# A nanobody against a Pseudomonadota HPt domain

Target, an HPt domain-containing protein from Pseudomonadota: MNKNDNKTTTTIPTYKVGVDATFLHGIIDGDKQFEKELLNIFCENAHRNMVRMQECINNNDNNGWYMATHAFKGASASIGAFDLAKALEKAQKRQDATAEEKKAMLQEIRDEFRYVLDFINEELLGMS

Starting nanobody (VHH): EVQLVESGGGLVQTGDSLRLSCAASGSLFNVLQMAWFRQAPGKQRELVARVLLDDIIDYADFAKVRFTISRDTAKQTVYLQMSSLRPEDTAVYYCAVSADMNAYWGQGTQVTVSS

The predicted pose of the binder on its target:
Amino acid sequence: MNKNDNKTTTTIPTYKVGVDATFLHGIIDGDKQFEKELLNIFCENAHRNMVRMQECINNNDNNGWYMATHAFKGASASIGAFDLAKALEKAQKRQDATAEEKKAMLQEIRDEFRYVLDFINEELLGMS
Amino acid sequence: EVQLVESGGGLVQTGDSLRLSCAASGSLFNVLQMAWFRQAPGKQRELVARVLLDDIIDYADFAKVRFTISRDTAKQTVYLQMSSLRPEDTAVYYCAVSADMNAYWGQGTQVTVSS
């Protein structure tokens, strides 16, 4: 089944780098298999927690919001995605925010996650 | 072993439409991106359109009015519907897939748009 191609689309030329490459590559120390496994785990964690954050908005679940943002923040920091981690820290501290405020914070977090995906895809595709 | 098979390119006239297809042989896991790039002679390869994780779709400025990307997850296939083609769209069009932290590139399909 084809996905709708008219969702929110924008031109992608951006110079914001979603991951501190020096930090990440320092951790992986040239172990390409470890890098792949770490990044796969991160992307799964990111997807799961963004879905959970939306559920927490819908269900007015403040504790769930705190737990999801906490987990996602830790995963983000572990790969050097520090801007994403910072946005998640702000969201974590606003667990009592209104649904509309949480919706805006989740959108900001999705935008930061997109920069992380840009970094990963550029590394994988060799676009330099 | 995953291979990408592109099809749908060719020689067409200004104003024509083409639909490019790219199908993966072999199983893809943890797909992060399915994308179309193009490269005109003497120019750098540039993104045309992509579908990212969570169905985020991005278009280059030149593409967002005239081109439509879509995918069929069950067939592991990504499409590029190109409309109102112009000579400036002449390029080799490449399929690219990021999956399970591996990058796959197709061999490219030539699109040539004449006056």

The site lay mainly on two helical stretches of the target, one running from K36 to H47 and the other from R110 to L125. It mixed hydrophobic residues, such as L39, F113 and L124, with polar and charged ones, such as N40, R114 and N121. Numbering is sequential along each chain and follows no antibody scheme.

All structures and binding effects here are a prediction model's presumably sensible guesses, and none was measured. Each step made replacements in the nanobody and was compared with the parent, the best design up to that point.

## CDR1 and CDR3 at N121 and N40

The first step was Q33R/S98T. Both Q33 in CDR1 and S98 in CDR3 had hydrogen-bonded to the target's N121, and Q33 also lay against it. The pair was predicted to be very harmful, leaving no reliable placement of the nanobody. A long, charged arginine may have been hard to fit beside N121, although the two replacements were not separated.

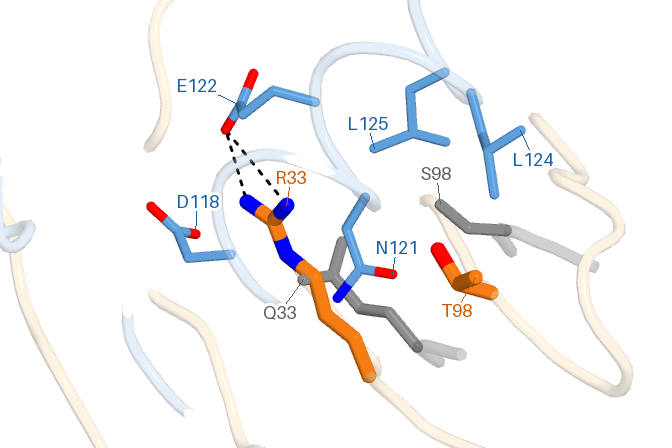
Q33R/S98T near the target's D118, N121 and L125, with old side chains in gray, new ones in orange and target residues in blue. These views use one predicted model apiece and draw its polar contacts as dashes; some don't hold up in repeat predictions, and the text doesn't count them.

Next came M101F/A103F in CDR3. M101 had nestled among the target's K36, L39, N40, I120 and L124, while A103 rested on L124 and L125. Computed binding went down sharply, and the docking became uncertain. Two rigid rings probably needed more room than a flexible methionine and a small alanine.

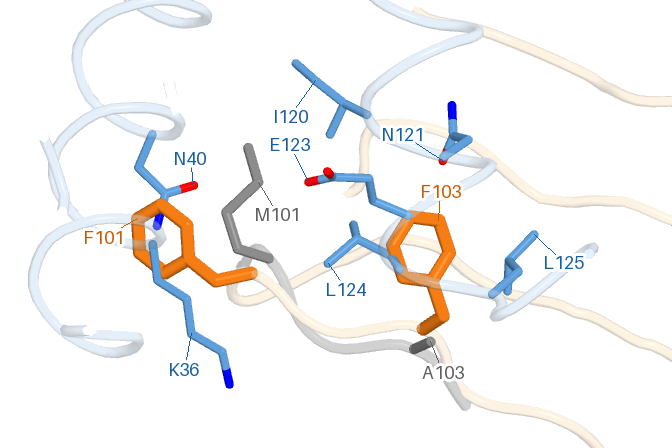
M101F/A103F overlaid on the parent's pose, near the target's K36, N40, L124 and L125.

F29T/M101L changed the same methionine along with CDR1's F29, which had no lasting contact with the target. This variant was predicted to bind much worse and had no dependable pose. Branched leucine may not follow methionine's path between the helices, or F29 may have supported its own loop.

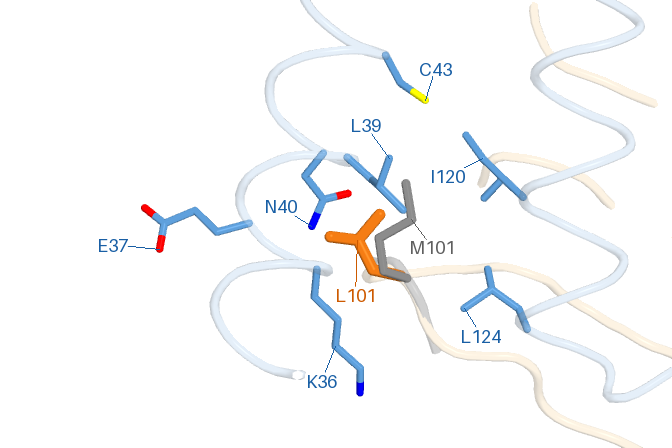
M101L overlaid on the parent's pose, near the target's K36, L39, N40 and L124.

## The loops around C43 and H47

I57V/Y59A shortened two CDR2 residues, neither of which steadily touched the target. Computed binding went down. The new residues made no steady contact either, but the nanobody shifted: its L53 gained the target's L117, its L32 left C43, and its D54 lost a hydrogen bond to H47. The effect was presumably indirect, perhaps through weaker support for CDR2.

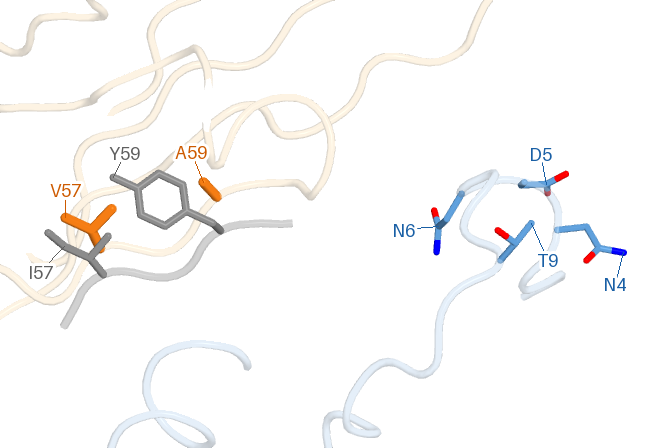
I57V/Y59A with the target's N4, D5, N6 and T9.

In L32V/A96Y, the CDR1 leucine had leaned on the target's C43, and the CDR3 alanine had only grazed L125. The prediction was strongly harmful, with no trustworthy complex. Valine may have fallen short of C43, or tyrosine may have crowded the base of CDR3.

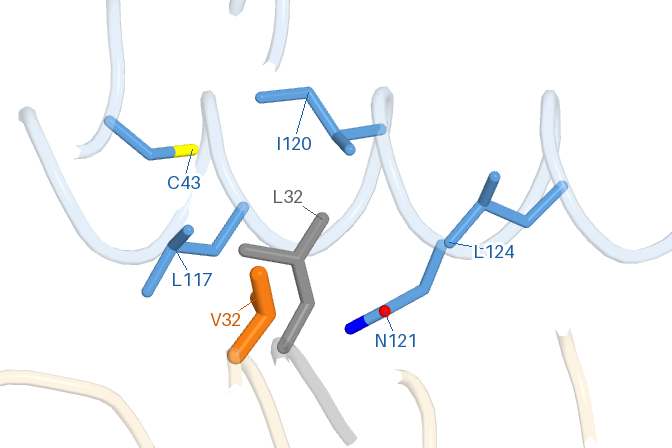
L32V near the target's C43, L117 and I120.

D100H/M101G replaced CDR3's hydrogen-bond partner for the target's N40 and the methionine between the helices. The result was predicted to bind far worse, and its position could not be settled. Glycine has no side chain to fill the methionine's space and probably loosened the loop, while histidine may have added to the loss.

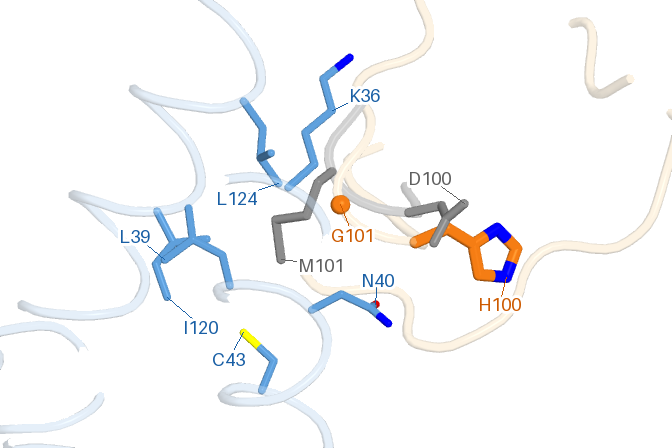
D100H/M101G near the target's K36, L39, N40 and L124.

D54I/S98D changed two hydrogen-bonding residues: D54 in CDR2, paired with the target's H47, and S98, paired with N121. Computed binding fell steeply, with no clear docking. Isoleucine's side chain cannot hydrogen-bond, and aspartate may have brought an unwelcome charge near the target's leucines.

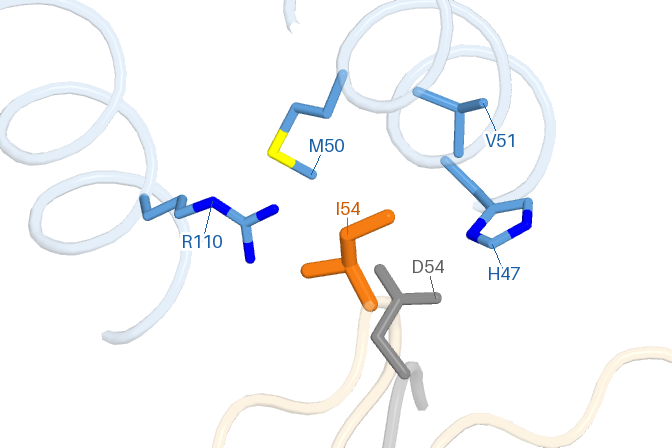
D54I near the target's H47, M50 and R110.

D54G/S98T revisited those partners of the target's H47 and N121. It was predicted to be helpful and became the parent. T98 kept the hydrogen bond to N121 and also pressed against N121, L124 and L125, while G54 only brushed H47 and R110. The nanobody's L53 gained C43 and H47, and its N30 gained N40, though framework F37 lost L125.

Threonine retains serine's hydroxyl and adds a methyl, which plausibly suited a polar residue bordered by leucines. Glycine may have let CDR2 settle closer, so neither replacement can take sole credit. The result also made Q33R the likelier problem in the first step.

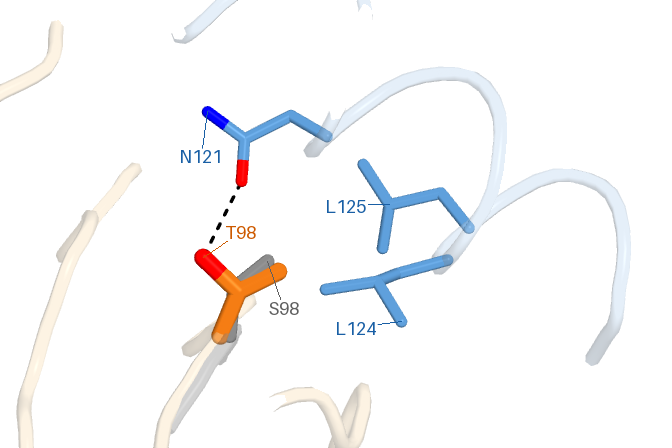
S98T beside the target's N121, L124 and L125.

## CDR2 at R114 and D118

The following step was R50S/Y59R. The nanobody's R50 had formed a salt bridge with the target's D118 while sitting near the like-charged R114, and Y59 had no steady contact. A large drop in binding was computed, and no convincing pose remained. Losing the bridge may have outweighed any relief from repulsion, although Y59 had now been changed in two unfavorable variants.

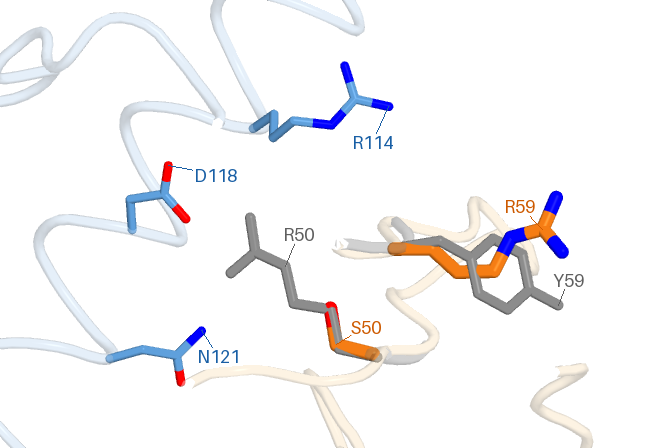
R50S/Y59R overlaid on the parent's pose, with the target's R114, D118 and N121.

I56L/D58F altered an isoleucine that skimmed the target's R110, F113 and R114, and an aspartate that lay against R114 in a salt bridge. These replacements were predicted to be very harmful, leaving the complex poorly defined. The missing negative charge opposite R114 seemed the likelier cause, since leucine was the milder change.

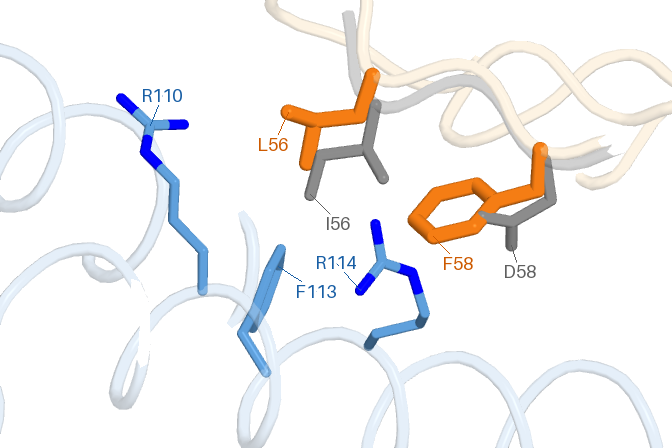
I56L/D58F overlaid on the parent's pose, near the target's R110, F113 and R114.

## The face from K36 to H47

N30D/M101F paired a change at CDR1's N30, which touched the target's N40, with another at the methionine between the helices. Computed binding went far down, and the nanobody had no secure placement. The ring may again have fitted poorly, and aspartate could have been repelled by the target's nearby E44.

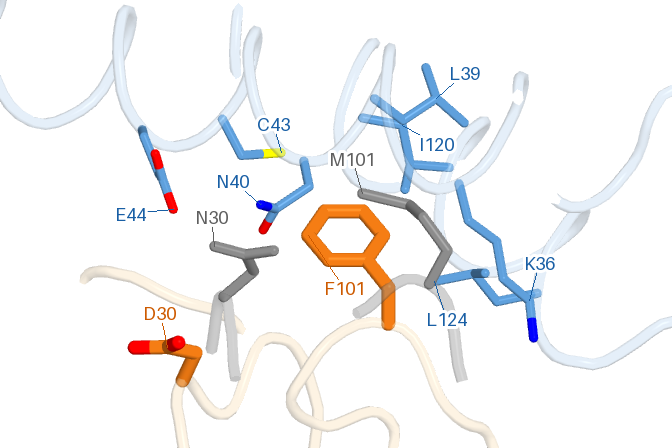
N30D/M101F near the target's K36, N40, E44 and L124.

For L53M/M101Y, the outgoing leucine had covered the target's C43, H47 and F113, and M101 still reached from K36 to L124. The variant was predicted to bind much worse, without a credible pose. Tyrosine probably shared phenylalanine's problem of shape, though the leucine's fit may also have been lost.

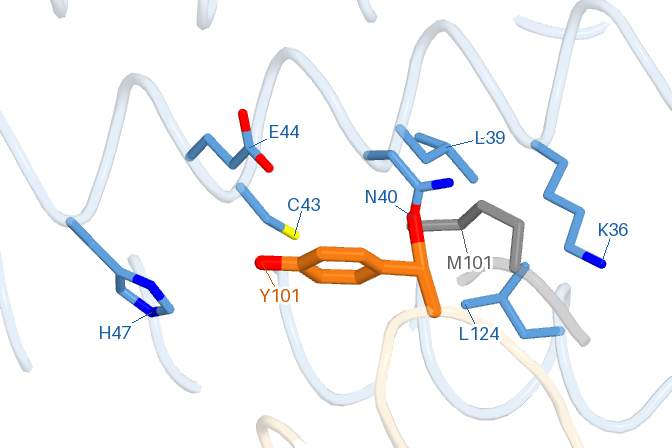
M101Y near the target's K36, L39, N40 and L124.

L53H/M101L changed the same two contact residues. It too was predicted to be strongly harmful, and its docking was unresolved. Histidine put a polar ring on a largely hydrophobic patch. Position 101 had now fared badly with smaller, branched and aromatic residues, which suggested a need for methionine's slender chain, though it was never changed alone.

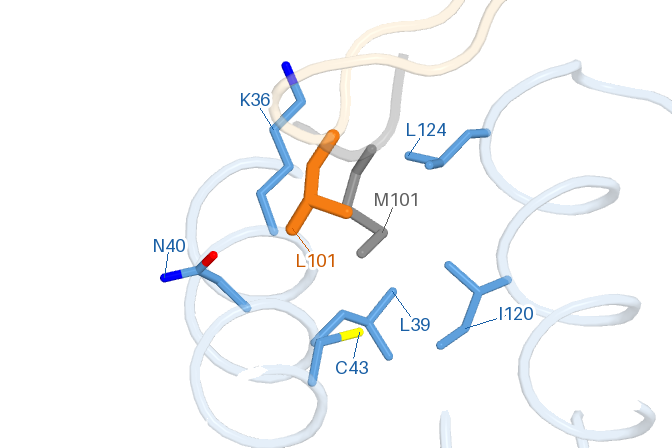
M101L near the target's K36, L39, I120 and L124.

L32E/L53F replaced both of the leucines resting on the target's C43, with L53 also meeting H47 and F113. Computed binding dropped heavily, and no firm arrangement emerged. Burying glutamate's charge there would probably be costly, and phenylalanine may have been too broad.

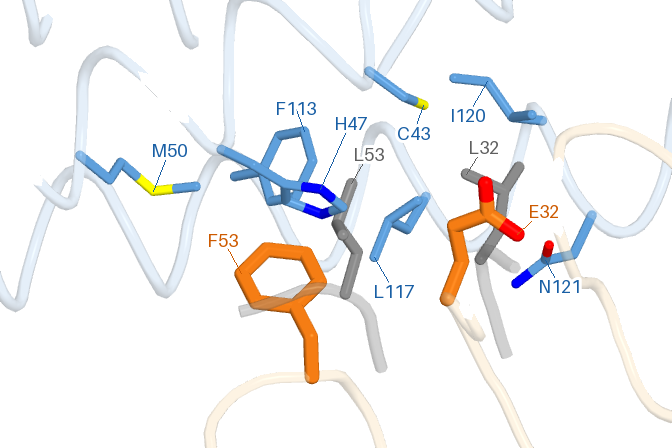
L32E/L53F near the target's C43, H47, F113 and L117.

## Contacts with N40, R114 and N121

N30L/Q33M exchanged two CDR1 amides, N30 against the target's N40 and Q33 hydrogen-bonded to N121. This design was predicted to bind better and was carried forward. L30 lay on C43 and E44, and M33 on N121 and L125. The backbone of the nanobody's M101 gained a hydrogen bond to K36, while D100 lost its bond to N40. Added nonpolar contact apparently outweighed the lost hydrogen bonds, though the share of each replacement was unknown.

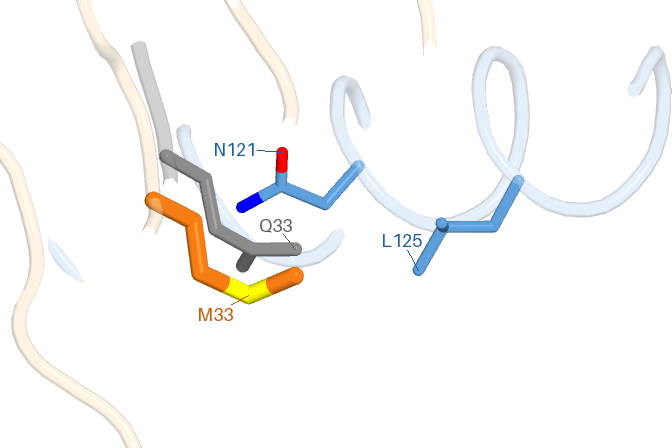
Q33M beside the target's N121 and L125.

D58Q/T98I changed the salt-bridge partner of the target's R114 and the threonine that bonded to N121 and touched L124 and L125. Predicted binding was far worse, with no reliable pose. Glutamine lacks the charge and isoleucine the hydroxyl, and either loss could have been responsible.

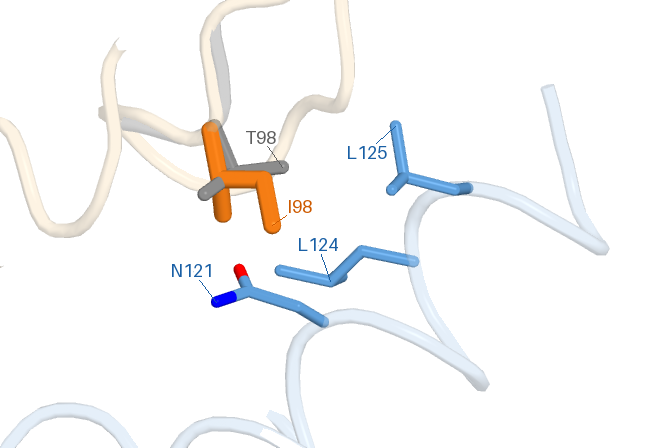
T98I overlaid on the parent's pose, beside the target's N121, L124 and L125.

## The interface as a whole

The best design carried N30L/Q33M/D54G/S98T. It had a confidently modelled interface and was predicted to bind far better than the starting nanobody.

Final sequence: EVQLVESGGGLVQTGDSLRLSCAASGSLFLVLMMAWFRQAPGKQRELVARVLLGDIIDYADFAKVRFTISRDTAKQTVYLQMSSLRPEDTAVYYCAVTADMNAYWGQGTQVTVSS

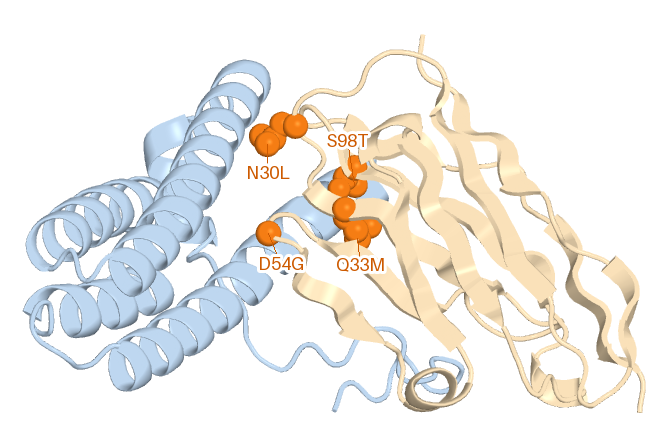
The final complex, with the target in pale blue, the nanobody in pale orange and side chains that differ from the start as orange spheres.

Because replacements came in pairs, the preferences at single positions remain inferences. The predictions favored nonpolar, nonaromatic side chains along the target's C43–H47 face and neighboring F113, supplied by the nanobody's L30, L32 and L53. They favored glycine at 54, whose backbone bonded to the target's R110 in the final model, and methionine at 101 against K36, L39 and N40.

On the other helix, the predictions favored M33 and the small, hydroxyl-bearing T98 around the target's N121, with A103 and framework W105 helping to cover L124 and L125. They also favored keeping the nanobody's R50 opposite D118 and its D58 opposite R114. They argued against new rings in CDR3, new charges at 32, 33 or 98, removal of either salt bridge, and treating residues without target contacts, such as I57 and Y59, as free to change.